Tuning a helical minibinder against a DUF2799 protein

The starting design is a 66-residue helical minibinder that sits with its second and third helices against a DUF2799 domain-containing protein from Enterobacteriaceae. All structures and binding effects described here are inferred by computation, not observed.

Target sequence: MPRILVFALLFALAGCQLDSTAHAPTTGKTHWQQVGFEDAVSGAVAKDSSTLAANYNAVKPNREAYLKGYASGQQKICRPDFLYTWGVNGKLFPASCDGVDQATQLRAAWQRGMDQGAHDALNNR

Starting binder sequence: QQMMRQMSPRFRQRFRQFQRQMRRLRRMMRQNGSPELEREMMRRQAGQFAEQLNDEEHIVMMELFL

Predicted starting complex, target first:
């Protein structure tokens, strides 16, 4: 019983350590491009405007700039060699790469990395 | 399950892929007799999956694991 609550609680608490942006309002196009870029390279699904508003305490997030940055991040990580290393590090297939044309090829490269990473962990135990 | 059918097709696909990966990892760890490594890697991957959920998806996942 405590393990289920601890699991959910640990996830919820991990999200509470954001820098306070209330003292430095976020209004710039460059900021939203960086937010989108970071979401894509972290493997997150692209956020809609209401989620961006809530997460960043923003009245009108610039979703057009966000999506430009997101596309930039996708081009950086949605590659077979990158996703092989992603898998070696034990990271789940990034949702940001699900929508690209070569997603099946990317999943194959990622799966090889995942298998190699698990094998490496067993050898180093 | 009725909740799985109310989720988006993309979320259902991601959840099935996550389940397959978890089963694959569990088999590999058990075949090599490393239960502590199994627990650590299972916790890490479940945490990663949970980080990607919106509020509605969190509710569904909580009900599946409770």
């Amino acid at each position: 019983m405590p393990r289920i609550l601890v699991f959910a609680l640990l996830f919820a608490l991990a999200g509470c350590q954001l820098d306070s942006t209330a003292h430095a309002p976020t209004t710039g196009k460059t900021h939203w491009q960086q937010v989108g870029f970071e979401d894509a390279v972290s493997g997150a699904v692209a956020k809609d405007s209401s989620t961006l508003a809530a997460n960043y305490n923003a009245v009108k997030p610039n979703r057009e700039a966000y999506l430009k940055g997101y596309a930039s991040g996708q081009q950086k990580i949605c590659r077979p060699d990158f996703l092989y290393t992603w898998g070696v590090n034990g990271k789940l297939f990034p949702a940001s790469c699900d929508g690209v044309d070569q997603a099946t090829q990317l999943r194959a490269a990622w799966q090889r990395g995942m298998d190699q990473g698990a094998h490496d962990a067993l050898n180093n135990r | 399950q009725q909740m799985m059918r109310q989720m988006s097709p993309r979320f259902r696909q991601r959840f099935r892929q996550f389940q397959r990966q978890m089963r694959r990892l569990r088999r590999m760890m058990r075949q090599n007799g490393s239960p502590e490594l199994e627990r650590e890697m299972m916790r890490r991957q479940a945490g990663q999956f949970a980080e990607q959920l919106n509020d509605e998806e969190h509710i569904v996942m909580m009900e599946l694991f409770l």

The binder's second helix runs along a target helix, with Gln21 against the target's Trp110, Gln111 and Met114, Arg24 paired with Asp115, and Met28 on Ala118. The binder loop that follows lies by the target's C-terminal Arg125, and the third helix returns to a target loop around Leu92. Each variant is built on the best design so far, the current lead, and compared with it.

Binding after S34N is predicted to be weaker. The binder's loop residue Ser34 rests against the target's Arg125. Asparagine puts a bulkier group close to the backbone, which may suit this loop poorly, but the variant has no reliable placement to confirm that.

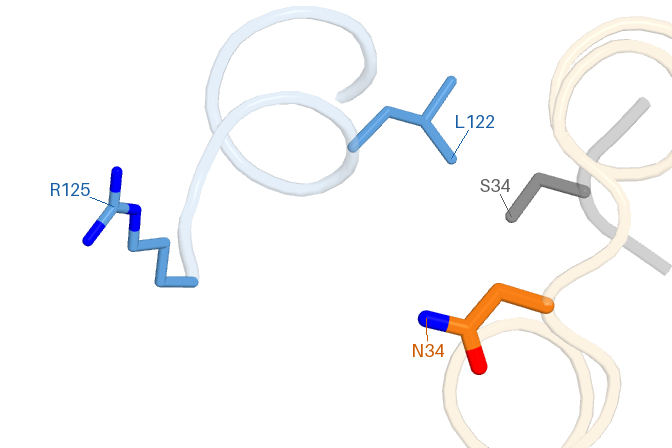
S34N beside the target's Leu122 and Arg125, with the old side chain gray, the new one orange and target residues blue. Each close-up shows one of several predicted models, with close polar atoms joined by dashes; the text counts only contacts that most of the models share.

The binder bearing Q21E is predicted to underperform the current lead. Its Gln21 lies against the target's Trp110 and Met114 and hydrogen-bonds to Gln111. Glutamate keeps the shape but is charged and cannot donate a hydrogen bond, plausibly a poor trade among largely nonpolar neighbors. Its pose is uncertain.

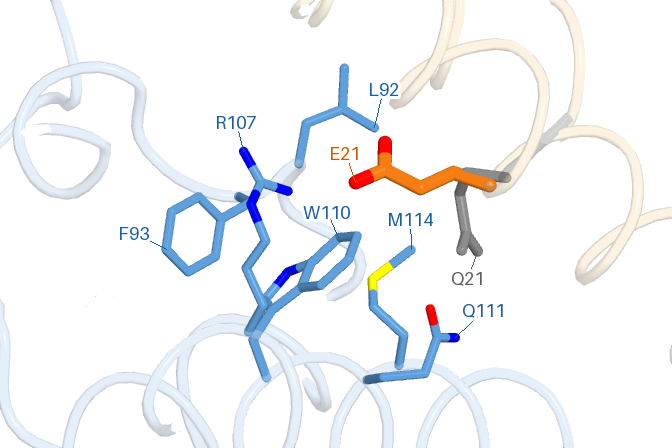
Q21E overlaid on the earlier pose, near the target's Trp110, Gln111 and Met114.

For H58L, the computation gives weaker binding to the target. His58, in the binder's fourth helix, has no lasting contact with the target, and the leucine variant cannot be placed with confidence. The contacts do not explain this loss.

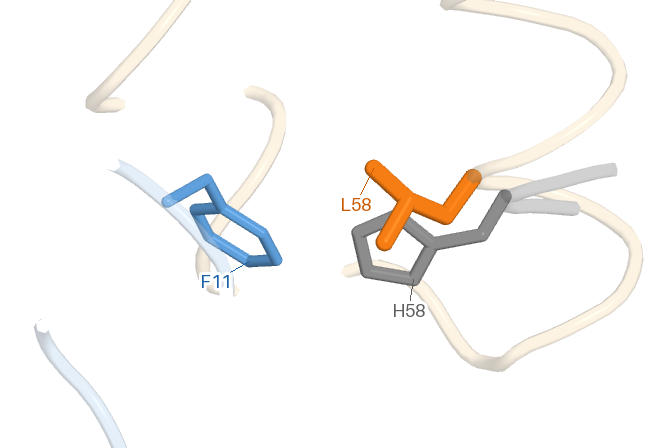
H58L overlaid on the earlier pose, with the target's Phe11.

According to the prediction, R24M makes the binder worse at holding the target. The binder's Arg24 leans on the target's Gln111 and forms a salt bridge with Asp115. Methionine is long but has no charge to offer the aspartate, a likely cause of the loss, although the new pose is unresolved.

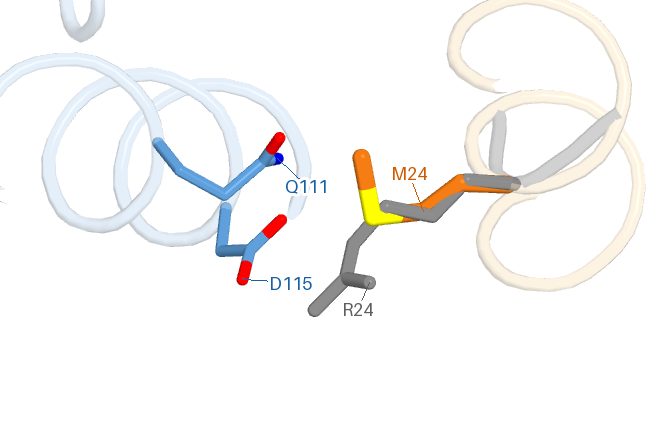
R24M overlaid on the earlier pose, by the target's Gln111 and Asp115.

Binding after Q45R is predicted to be stronger. Gln45, in the binder's third helix, touches the target's Leu92. Arginine instead lies against Gly90 and hydrogen-bonds to the backbone of Met114, so its extra reach appears to tie the target's loop and helix to one binder residue. Elsewhere, the binder's Met28 gains contact with His119, and its Gln48 trades contact with Lys91 for a hydrogen bond to the Asn89 backbone. This variant becomes the current lead.

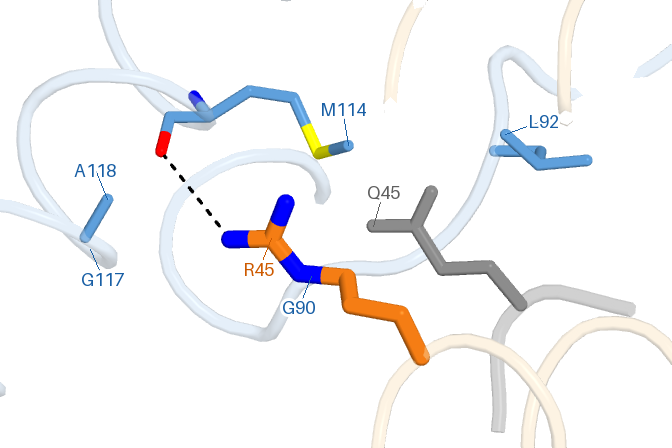
Q45R among the target's Gly90, Leu92 and Met114.

The binder bearing M28F and M61F is predicted to outperform the current lead. Met28, in the binder's second helix, touches the target's Asp115, Ala118 and His119. Phenylalanine leaves Asp115 and covers Ala118, His119 and Leu122, while the binder's Met29 loses touch with Leu122. A broad ring plausibly suits the flat patch around a small alanine. Binder position 61 has no steady target contact before or after, but the swaps come together, so neither can take sole credit. Both are carried forward.

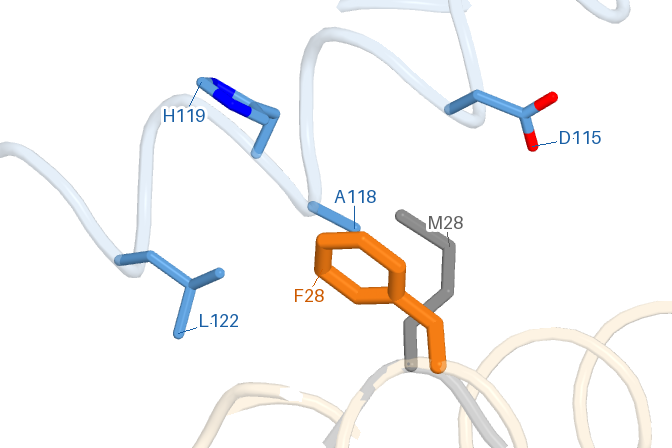
M28F with the target's Asp115, Ala118, His119 and Leu122.

For Q21M with F28Q, the computation gives much weaker binding, with no dependable pose. Methionine cannot reproduce the hydrogen bond from the binder's Gln21 to the target's Gln111, and glutamine replaces the ring over Ala118 and Leu122 with a polar group. Either change, or both, could be responsible.

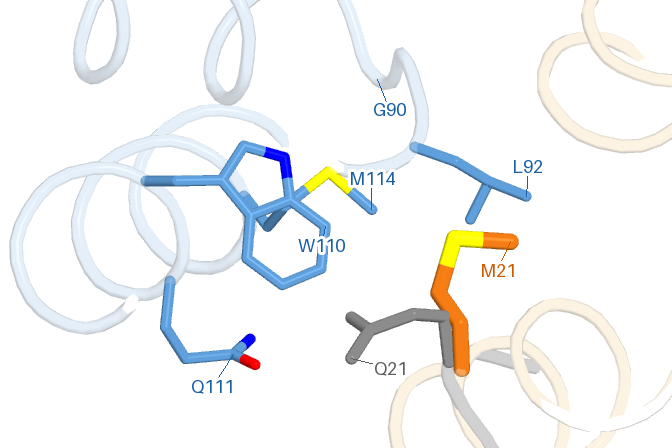
Q21M overlaid on the earlier pose, near the target's Trp110, Gln111 and Met114.

According to the prediction, F28M with L37I makes the binder far worse at holding the target. Both original binder residues touch the target's Leu122, and Leu37 also meets Ala121. Returning to methionine removes the ring, while isoleucine branches closer to the backbone and is less comfortable in a helix. Together they may loosen this nonpolar cluster, though the pose is too uncertain to tell.

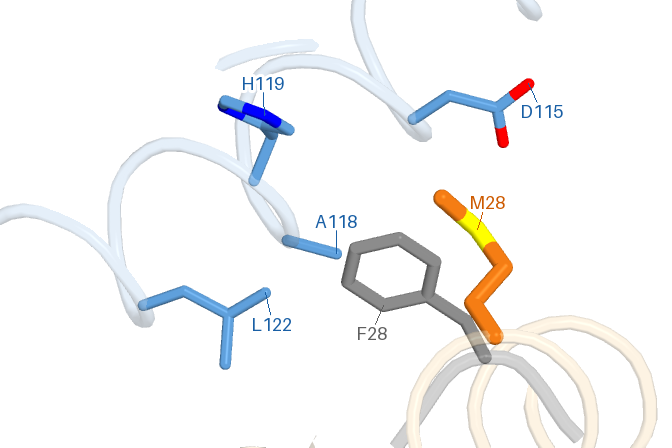
F28M overlaid on the earlier pose, by the target's Ala118, His119 and Leu122.

Binding after Q21R is predicted to be much weaker, and the binder finds no convincing position. In the current lead, Gln21 nestles among the target's Leu92, Trp110 and Met114 while bonding to Gln111. Arginine can donate hydrogen bonds but is longer and charged. With glutamate also faring badly, the site seems to prefer a neutral amide to either charge.

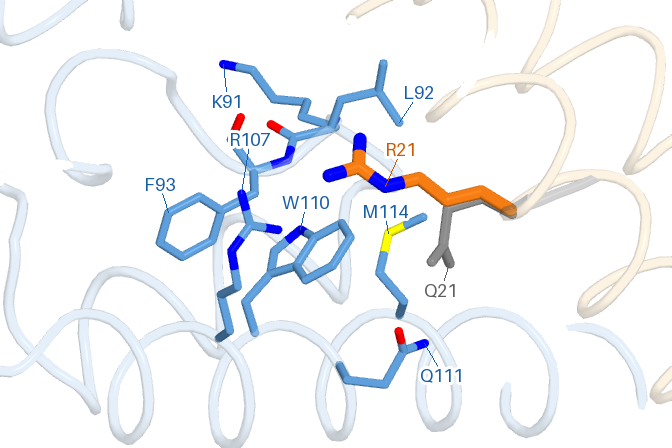
Q21R overlaid on the earlier pose, among the target's Leu92, Trp110, Gln111 and Met114.

The binder bearing Q21M and M41F is predicted to fall far short of the current lead. It again gives up the hydrogen bond to the target's Gln111, and a rigid ring replaces the flexible Met41 of the third helix, which touches the target's Ala121. Crowding there is possible, but no trustworthy pose emerges, and neither swap is tested alone.

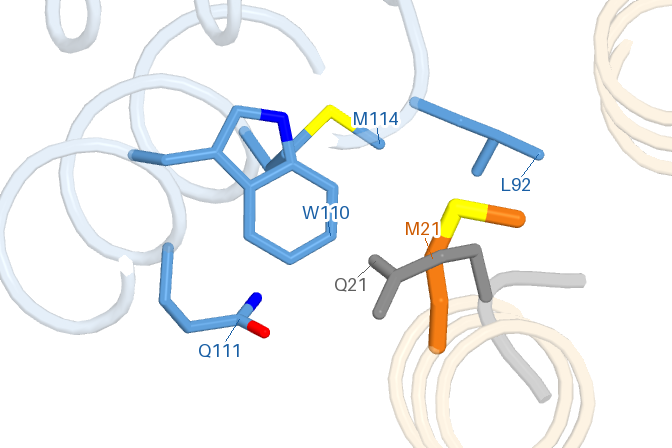
Q21M with the target's Leu92, Trp110, Gln111 and Met114.

For R24N with S34N, the computation gives much weaker binding and leaves the pose in doubt. Asparagine at binder position 24 is short and neutral, so it cannot keep the salt bridge to the target's Asp115. The binder's Ser34 only grazes Arg125 in the current lead, but S34N was already unfavorable alone, so both swaps may contribute.

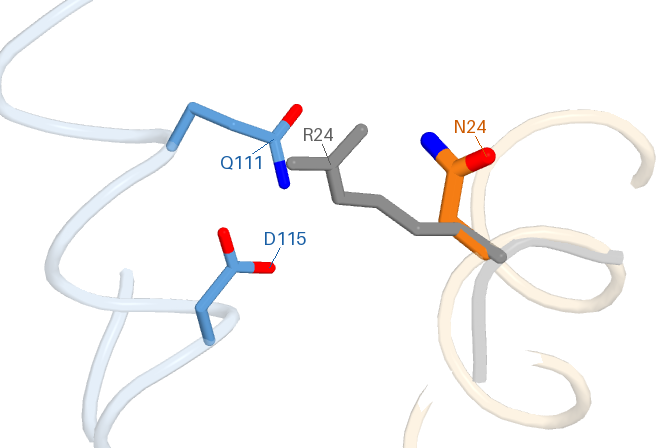
R24N overlaid on the earlier pose, by the target's Gln111 and Asp115.

According to the prediction, R10K leaves the binder about as good at holding the target. Arg10, early in the binder's second helix, rests against the target's Val45, and lysine does the same. Both have a long hydrocarbon stem and a positive tip, which apparently serve equally well. The current lead keeps arginine.

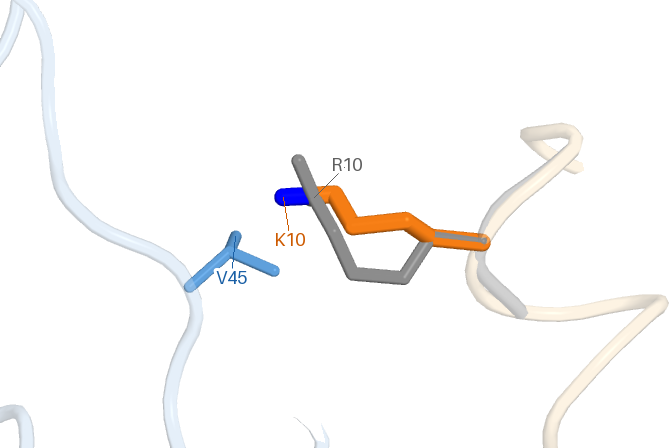
R10K beside the target's Val45, with the old binder overlaid on the new pose.

Binding after S34Q is predicted to be stronger. Where the binder's serine just brushes the target's Arg125, glutamine settles against both Arg125 and Leu122. It carries the same amide as asparagine one carbon farther out, which may let it reach the target without crowding its own loop. This variant becomes the current lead.

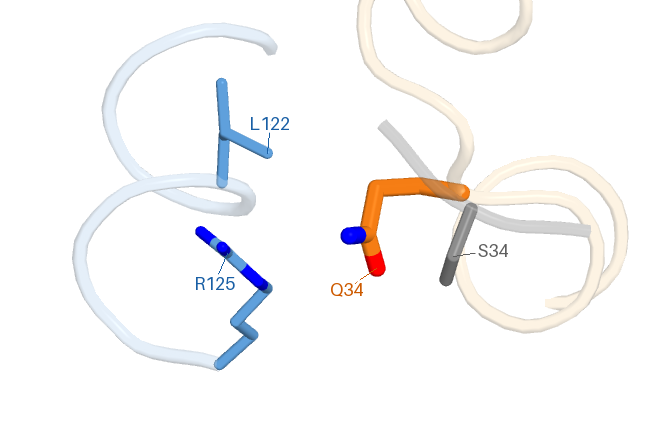
S34Q beside the target's Leu122 and Arg125.

The binder bearing R10D and F28L is predicted to underperform the current lead by a wide margin, and its pose shifts. The short aspartate hardly reaches the target's Val45, and leucine meets Asp115 instead of Ala118, His119 and Leu122. The binder's Arg14 loses its hold on Leu92 and the Phe93 backbone, and its Gln34 slips off Leu122. New contacts, from binder Gln17 to Phe93 and Trp110 and from binder Met29 to Leu122, apparently do not compensate. The two swaps' effects cannot be separated.

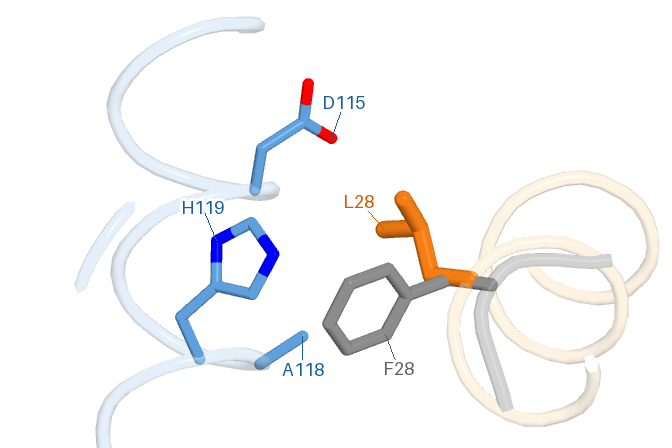
F28L by the target's Asp115, Ala118 and His119, with the old binder overlaid on the new pose.

For R14K with L25F, the computation gives much weaker binding, without a settled pose. In the binder's second helix, Arg14 lies against the target's Leu92 and hydrogen-bonds to the Phe93 backbone, while Leu25 lightly touches Ala118. The shorter lysine may miss that bond, or phenylalanine may need more room than leucine leaves.

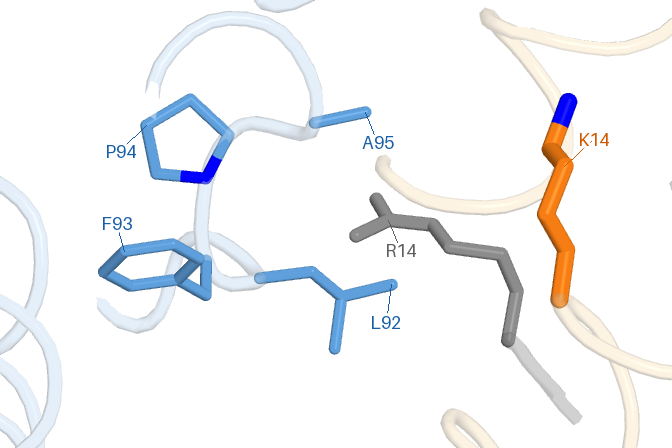
R14K with the target's Leu92, Phe93, Pro94 and Ala95.

According to the prediction, Q34R makes the binder far worse at holding the target. The binder's Gln34 lies against the target's Leu122 and Arg125, so arginine here would bring two positive charges together. Repulsion is a reasonable explanation, though the variant's placement is unreliable.

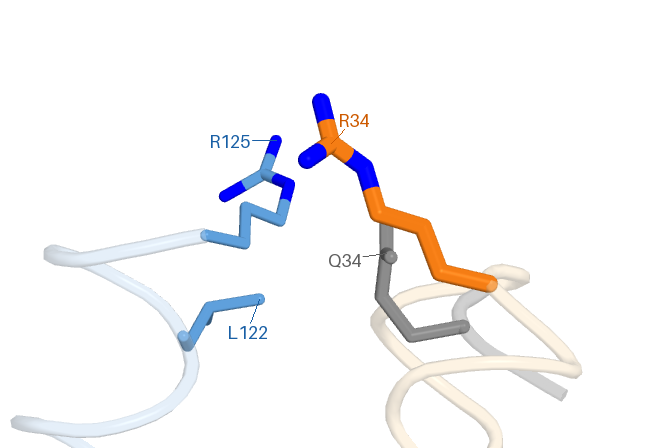
Q34R overlaid on the earlier pose, beside the target's Leu122 and Arg125.

The best design overall carries M28F, S34Q, Q45R and M61F. It is predicted to bind far better than the starting design, and its interface is modelled with confidence.

Final binder sequence: QQMMRQMSPRFRQRFRQFQRQMRRLRRFMRQNGQPELEREMMRRRAGQFAEQLNDEEHIVFMELFL

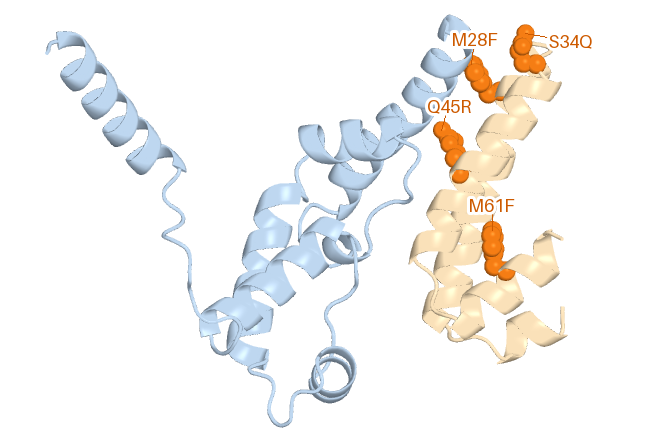
The final complex, with the target pale blue, the binder pale orange and side chains that differ from the start as orange spheres.

Along the target's helix, the predictions favor a neutral glutamine at binder position 21, fitted against Trp110 and Met114 and bonded to Gln111, and an arginine at 24 to pair with Asp115. They favor arginine at binder position 45, spanning Gly90 and the Met114 backbone, and a medium-length neutral amide at 34, against Leu122 and Arg125. Phenylalanine at binder position 28, over Ala118, His119 and Leu122, also looks favored, as does keeping Arg14, Leu25, Leu37 and Met41, though this evidence comes only from paired swaps. Binder position 10 accepts arginine or lysine against the target's Val45.

The predictions argue against either charge at binder position 21, losing the positive charge at 24, and asparagine or arginine at 34. The result for the binder's His58 adds a caution: a residue with no steady target contact is not necessarily free to change.